# Side-chain choices in a minibinder against an anti-sigma factor antagonist

The starting design is an 86-residue minibinder that rests three helices and the edge of a β-sheet against its target, an anti-sigma factor antagonist. All structures and binding outcomes here are computational estimates, and none has been measured.

Target sequence: MSESDPAGVAADHTEQDVVKAQRVADGTTVVSLHGAIDALTAPTLSERLDVLTACHRPDLVLDLRPVTFIDCAGLGVLCRTRNRTLARRGRLRLVTESAAFRRILRVTGLGDVFELHAQLPQPQAGAPYG

Starting design: SPAAEAKRVFREIRRRIRKMRKAGIPLKEIMLRISENFKNQIDFERGTLRIEYVLPGEPPGSVEIPLDPEVLDAAYAGLDDEDDDA

Computed backbone of the complex, before any changes:
């Protein structure tokens, strides 16, 4: 067999697919992330978020609820994206229900760096009421 | 205990981050410098926080604690209101 990928399981593409969904709602770009945001996936995600924050006054929401793992490289991407957004007078919101994540940020001195929310800013997926 | 070890490691991480922020170092650079000696891994499915660390004068170490609120509170006890930059 002439295949040269003895780590054939490396084709599991986690680094290529951390963006689960992206949409615009009322001028706000919502990006749902999933899987692991780590050294393998962070560069591609960072390039994607650089594009999304290149506009004037970007309004970006990163939904982290489907994310299963994040390390220092992933946190670095969030910090880079935050700095780019604020430099352009925009807004970055992170959606997470993890009290542990919030405590980790607070204890490390980053508690005031990110705007954290428990749910998406536009929860009205249902029909309007009369 | 793992919580006591985690508290010691987080105290050092916090001290370094606060010092660099006070010095005006950009957040991206702060995270790069922190990552040279500390590898924090948050696993939401397993419910664990793992920290691999290197401190001056010590061999490399690691600590793993559950993400349970009571365990995290014990590991973080006193860090919220303790500042070394008096």
């Amino acid at each position: 067999m002439s295949e040269s990928d003895p780590a054939g399981v490396a084709a599991d593409h986690t680094e290529q697919d951390v963006v689960k969904a992206q949409r615009v709602a009322d001028g706000t770009t919502v990006v749902s992330l999933h899987g692991a945001i780590d050294a393998l996936t962070a560069p591609t995600l960072s390039e994607r978020l650089d594009v999304l924050t290149a506009c004037h006054r970007p309004d970006l929401v990163l939904d982290l609820r489907p994310v299963t793992f994040i390390d220092c490289a992933g946190l670095g991407v969030l910090c880079r994206t935050r700095n780019r957004t604020l430099a352009r007078r925009g807004r970055l919101r992170l959606v997470t229900e993890s009290a542990a994540f919030r405590r980790i940020l607070r204890v490390t001195g980053l508690g005031d760096v990110f705007e954290l929310h428990a749910q998406l800013p536009q929860p009205q997926a249902g029909a309007p009421y009369g | 205990s793992p919580a006591a070890e985690a508290k010691r490691v987080f105290r050092e991480i916090r001290r370094r981050i606060r010092k660099m922020r006070k010095a005006g170092i950009p957040l991206k650079e702060i995270m790069l410098r922190i990552s040279e000696n500390f590898k924090n891994q948050i696993d939401f499915e397993r419910g664990t926080l793992r920290i691999e660390y290197v401190l001056p004068g010590e061999p490399p170490g690691s600590v793993e604690i559950p993400l349970d609120p009571e365990v995290l509170d014990a590991a973080y006890a006193g860090l919220d209101d303790e500042d070394d930059d008096a």

The binder's first strand pairs with a target strand through a backbone hydrogen bond from Ile42 to target Ile70. Just beyond it, binder Phe44 nestles among target Val67, Thr68, Ile70, Ser98 and Phe101. Binder helices 1 and 3 meet the target helix running from Ala100 to Thr108, while helix 2 lies beside target Cys79 and Arg80.

Each design mutates the incumbent, the best design so far, and is compared with it. Residues belong to the binder unless marked as the target's.

## Design 1: p.Asn40Ile + p.Asp80Glu

Isoleucine at 40 with glutamate at 80 is predicted to be strongly beneficial, and this design becomes the incumbent. In strand 1, Asn40 only leans against target Cys72, whereas Ile40 also forms a backbone hydrogen bond with it. Met31 gains contact with target Leu75. In the C-terminal tail, Asp80 grazes target Arg106, and Glu80 has no steady partner. Isoleucine's preference for β-strands may extend the pairing, though neither mutation is tested alone.

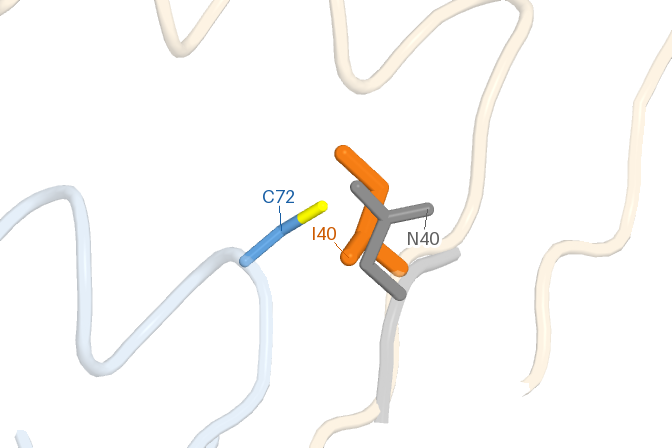
p.Asn40Ile beside target Cys72, with the old side chain in gray, the new one in orange and the target in blue. Each close-up shows one of several predicted models, with close polar atoms joined by dashes; the text counts only contacts that most of the models share.

## Design 2: p.Arg14Leu + p.Ile17Tyr

With leucine at 14 and tyrosine at 17, both in helix 1, the design scores far below the incumbent. Leu14 touches target Val107 but cannot replace arginine's hydrogen bond to the backbone of target Arg106. Tyr17 leaves target Thr108 and Leu110 and bonds to the backbone of target Gly109. Meanwhile, Arg21 loses its own bond there and its salt bridge to target Asp112. Disruption of this polar network is a likely cost.

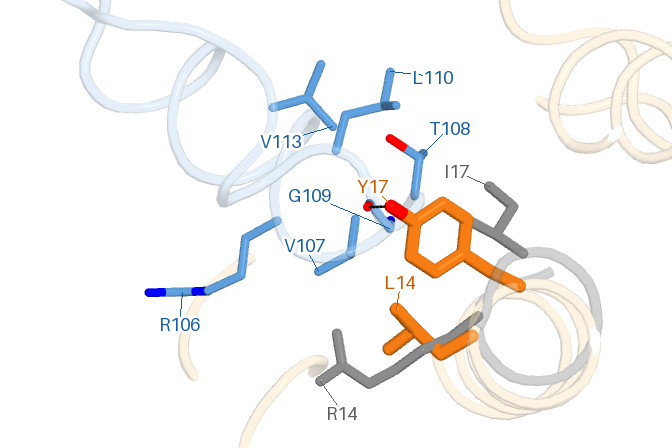
p.Arg14Leu + p.Ile17Tyr with target Arg106 to Leu110 and Val113.

## Design 3: p.Phe10Leu + p.Leu67Tyr

Leucine at 10 and tyrosine at 67 are expected to give a much weaker binder, and neither is kept. Position 10, in helix 1, still meets target Val107, and loop position 67 still meets target Ala100. Asp73 fits less closely against target Arg103, but the contacts hardly explain so large a drop.

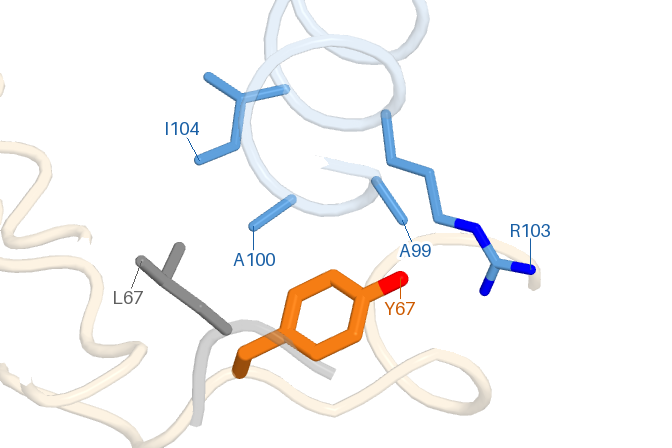
p.Leu67Tyr with target Ala99, Ala100, Arg103 and Ile104.

## Design 4: p.Leu67Val

Valine at 67, on its own, underperforms badly in silico and is dropped. Like leucine, it touches target Ala100, and Lys28 gains contact with target Arg80. The cause is not evident from the contacts, although a short, β-branched side chain may fit this loop poorly.

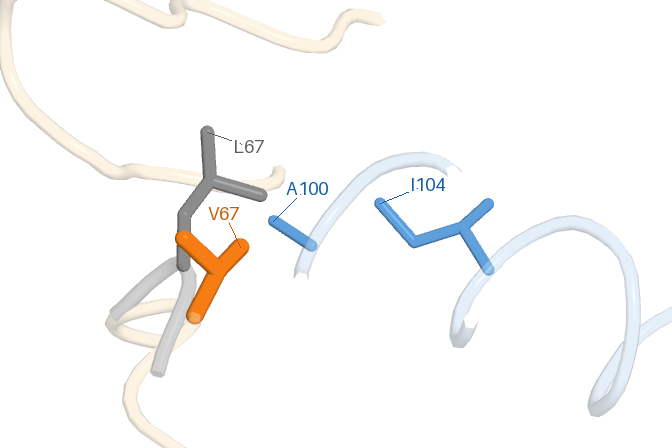
p.Leu67Val near target Ala100 and Ile104.

## Design 5: p.Lys28Asp + p.Ile40Leu

Combining aspartate at 28 with leucine at 40 scores above the incumbent, and both are carried forward. Lys28, in helix 2, touches target Gly76, whereas Asp28 lies against target Cys79 and Arg80 and hydrogen-bonds to target Asn83. Leu40 retains the backbone bond to target Cys72, though it and Ser35 lose their packing there. Replacing a positive charge near an arginine plausibly helps, but the leucine may also contribute.

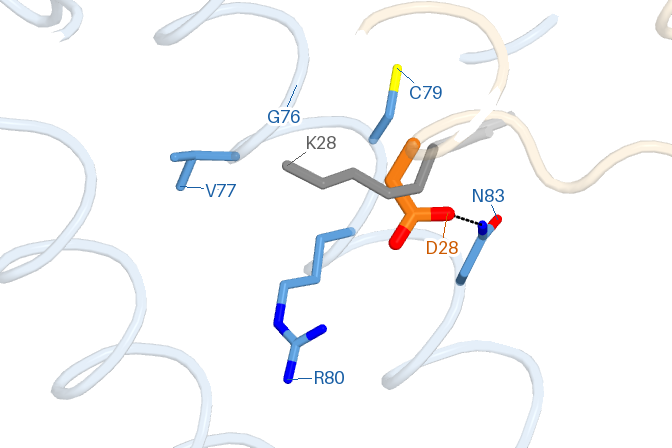
p.Lys28Asp facing target Gly76, Cys79, Arg80 and Asn83.

## Design 6: p.Ile17Thr + p.Met31Leu

Threonine at 17 with leucine at 31 is predicted to be neutral, so the incumbent stays. Thr17 preserves isoleucine's contacts and adds a hydrogen bond to the backbone of target Thr108, while Arg14 loses one to target Val107, and these changes may cancel. In helix 2, Leu31 covers target Leu75, Gly76 and Cys79, as methionine does.

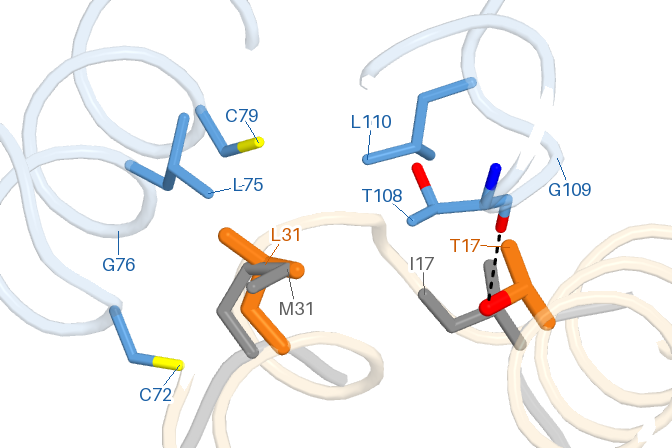
p.Ile17Thr + p.Met31Leu with target Leu75, Gly76, Cys79 and Thr108 to Leu110.

## Design 7: p.Asp28Lys + p.Phe44Val

Restoring lysine at 28 while placing valine at 44 is predicted to be severely deleterious, and the pair is discarded. Val44 keeps its backbone bond and contact with target Thr68 but no longer reaches target Val67, Ile70, Ser98 or Phe101. Lys28 merely brushes the aspartate's partners. Both the vacated hydrophobic patch and the returning positive charge could be responsible.

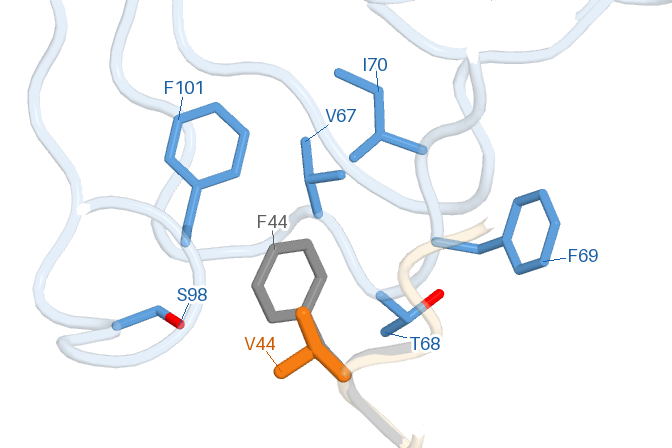
p.Phe44Val among target Val67 to Ile70, Ser98 and Phe101.

## Design 8: p.Asp73Gln

Glutamine at 73, in helix 3, scores level with the incumbent and is not adopted. A hydrogen bond replaces the salt bridge to target Arg103, while Pro69 and Leu72 lose touch with target Arg103 and Ile104, respectively. An uncharged polar partner apparently suffices here.

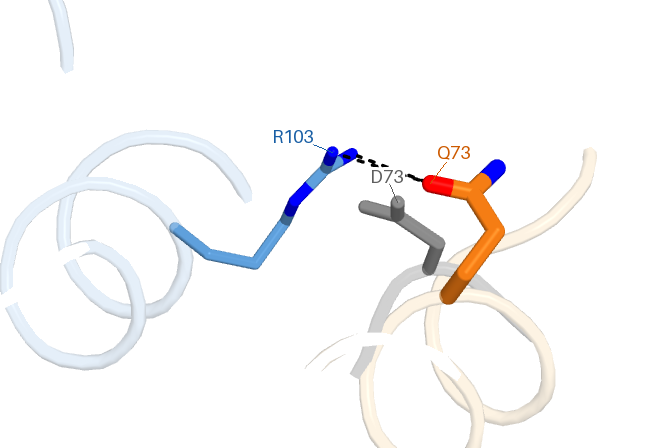
p.Asp73Gln next to target Arg103.

## Design 9: p.Leu40Tyr + p.Leu67Met

The design with tyrosine at 40 and methionine at 67 greatly underperforms in silico and is set aside. Tyr40 keeps the backbone bond and adds packing with target Cys72 and Leu75, and Met67 reaches target Ile104 as well as Ala100. However, Met31 parts from target Gly76, and Pro69 from target Arg103. The new side chains may displace their neighbours, so added contacts need not mean a better fit.

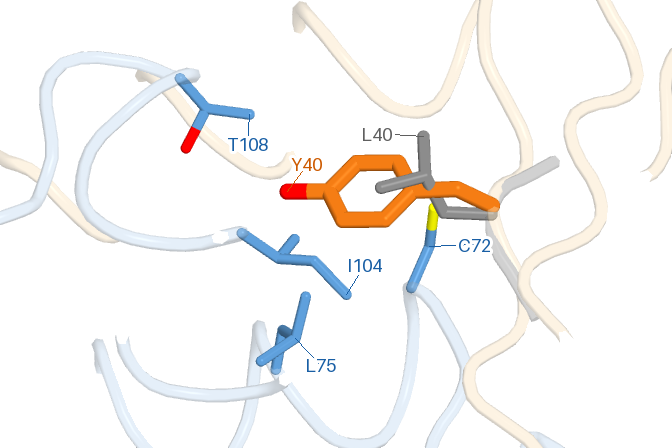
p.Leu40Tyr with target Cys72, Leu75, Ile104 and Thr108.

## Design 10: p.Tyr76Phe

With phenylalanine at 76, the design is expected to be a stronger binder and takes over as incumbent. Tyr76, in helix 3, rests on target Arg106 and Val107. Phe76 stays on the valine and makes a backbone hydrogen bond to target Arg103. Glu80 gains a salt bridge to that same arginine, and Glu45 a backbone bond to target Thr68. Removing the hydroxyl may let the ring settle better on a nonpolar surface.

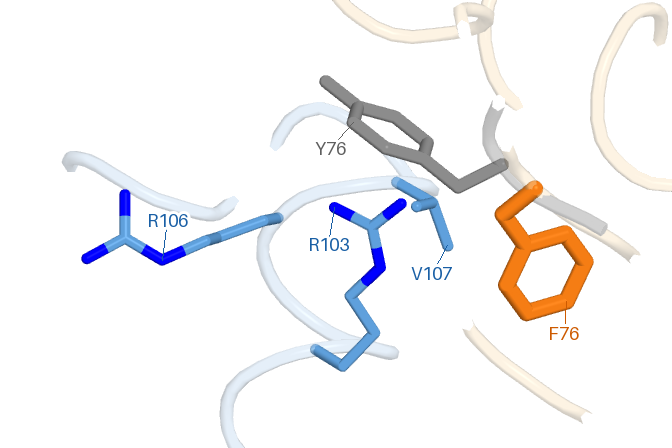
p.Tyr76Phe against target Arg103, Arg106 and Val107.

## Design 11: p.Phe10Thr + p.Leu67Trp

Threonine at 10 and tryptophan at 67 together score about the same as the incumbent, which remains. Phe10 spans target Ile104, Val107 and Thr108, but Thr10 reaches only the valine. Trp67 keeps target Ala100 and, along with Phe76, picks up target Ile104, perhaps in compensation. Bulk alone therefore seems not to be what limits position 67.

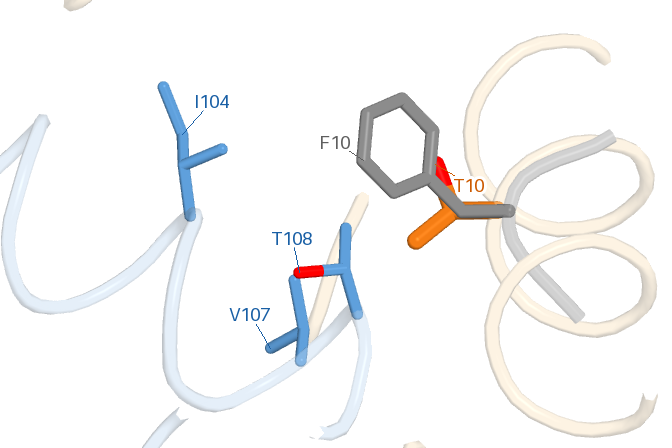
p.Phe10Thr over target Ile104, Val107 and Thr108.

## Design 12: p.Phe10Leu + p.Asp28Glu

For leucine at 10 with glutamate at 28, the predicted effect is neutral, and neither is retained. Leu10 holds only target Val107, while the longer Glu28 gives up target Cys79 and forms a salt bridge with target Arg80. A gain may offset a loss, or both mutations may matter little.

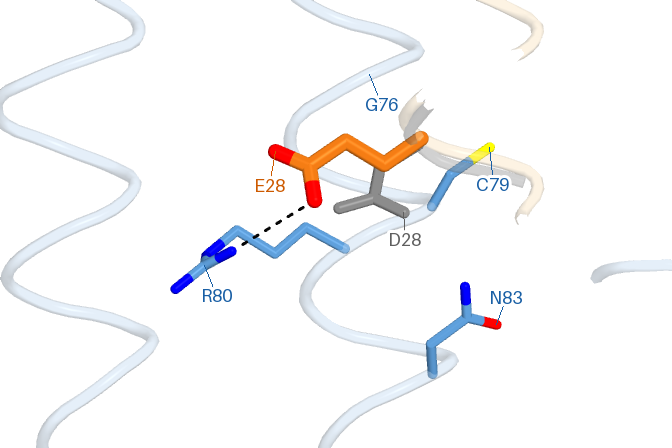
p.Asp28Glu alongside target Gly76, Cys79, Arg80 and Asn83.

## Design 13: p.Glu80Asp

Returning to aspartate at 80 makes little difference in silico, and glutamate stays. The shorter acid loses contact with target Val107 but forms salt bridges to target Arg106 as well as Arg103. Since either acid serves, the gain in design 1 probably owes more to position 40.

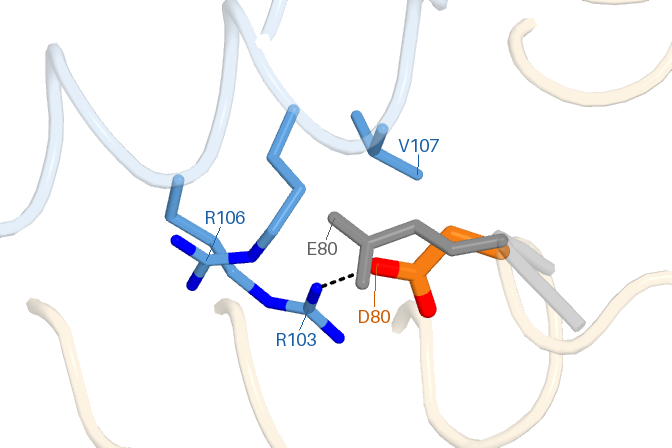
p.Glu80Asp with target Arg103, Arg106 and Val107.

## Design 14: p.Met31Leu

Leucine at 31, now alone, is predicted to be neutral, leaving the incumbent in place. Both side chains cover target Leu75, Gly76 and Cys79, which suggests that this patch suits a medium-sized hydrophobic residue and has no special need for sulfur.

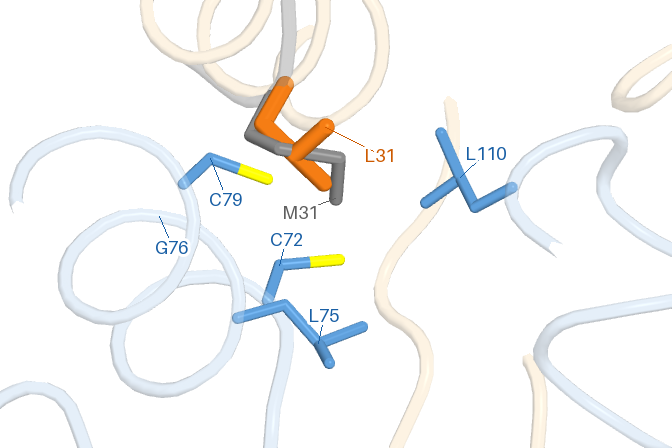
p.Met31Leu among target Cys72, Leu75, Gly76, Cys79 and Leu110.

## Design 15: p.Phe44Arg + p.Phe76Tyr

Arginine at 44 with tyrosine back at 76 scores far below the incumbent and is rejected. Arg44 hydrogen-bonds to the backbone of target Arg65 and Val67 but abandons target Ile70, Ser98 and Phe101. Tyr76 lacks the bond to target Arg103, and Glu45 loses its bond to target Thr68. Undoing design 10 presumably accounts for part of the drop, and putting a charge on a hydrophobic patch for more.

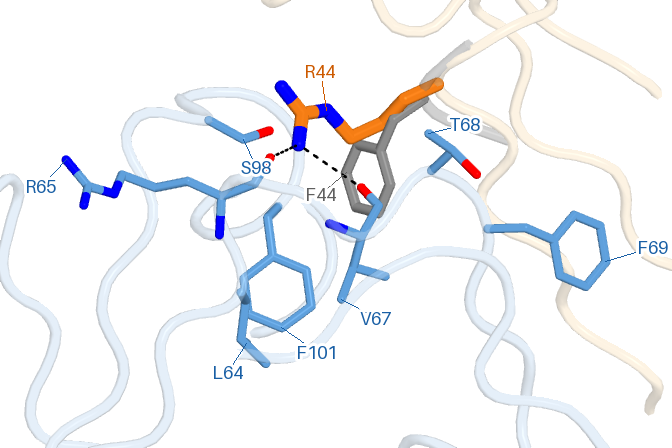
p.Phe44Arg with target Arg65, Val67, Thr68, Ser98 and Phe101.

## Design 16: p.Phe10Trp + p.Phe76Val

The design carrying tryptophan at 10 and valine at 76 is expected to be a weaker binder, so the incumbent stands. Both residues touch target Val107, but Trp10 misses target Ile104 and Thr108. Target Arg103 loses its hydrogen bond with position 76 and its salt bridge with Glu80. Either change of shape could loosen the fit along this target helix.

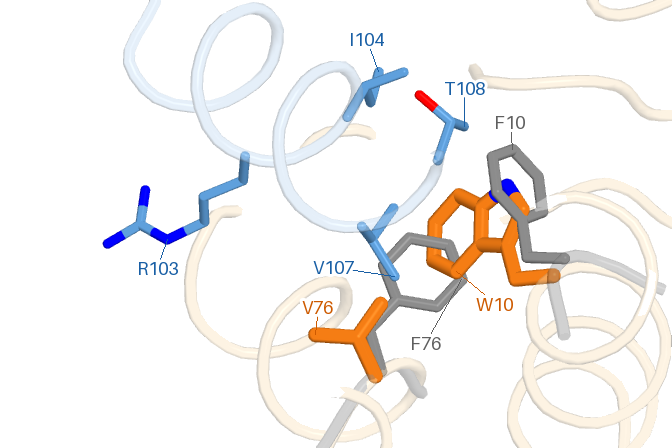
p.Phe10Trp + p.Phe76Val around target Arg103, Ile104, Val107 and Thr108.

## What the target wants from a binder

Design 10 is the best overall and scores far above the start, with a confidently predicted interface. It carries p.Lys28Asp + p.Asn40Leu + p.Tyr76Phe + p.Asp80Glu.

Final design: SPAAEAKRVFREIRRRIRKMRKAGIPLDEIMLRISENFKLQIDFERGTLRIEYVLPGEPPGSVEIPLDPEVLDAAFAGLEDEDDDA

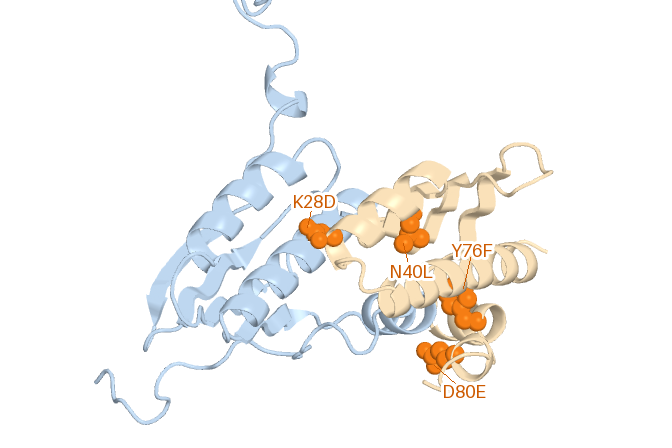
The final complex, with the target in pale blue, the binder in pale orange and side chains that differ from the start as orange spheres.

The predictions favor a binder that pairs its backbone with target Thr68, Ile70 and Cys72, with leucine or isoleucine at 40 and phenylalanine at 44 reaching target Phe101. They favor nonpolar cover for target Val107, supplied by Phe76 and Phe10, although position 10 tolerates smaller residues in some combinations. Methionine and leucine serve equally at 31.

Around this core, they favor an acid at 28 facing target Arg80, and arginines at 14 and 21 bonding to the target backbone between Arg106 and Gly109. Near target Arg103, position 73 accepts aspartate or glutamine, and position 80 either acid.

The clearest thing to avoid is valine at 67, where leucine is the safest choice. On the less direct evidence of paired mutations, the predictions also disfavor replacing Phe44 or Arg14, shrinking Phe76 to valine, and placing tyrosine at 17, 40 or 67.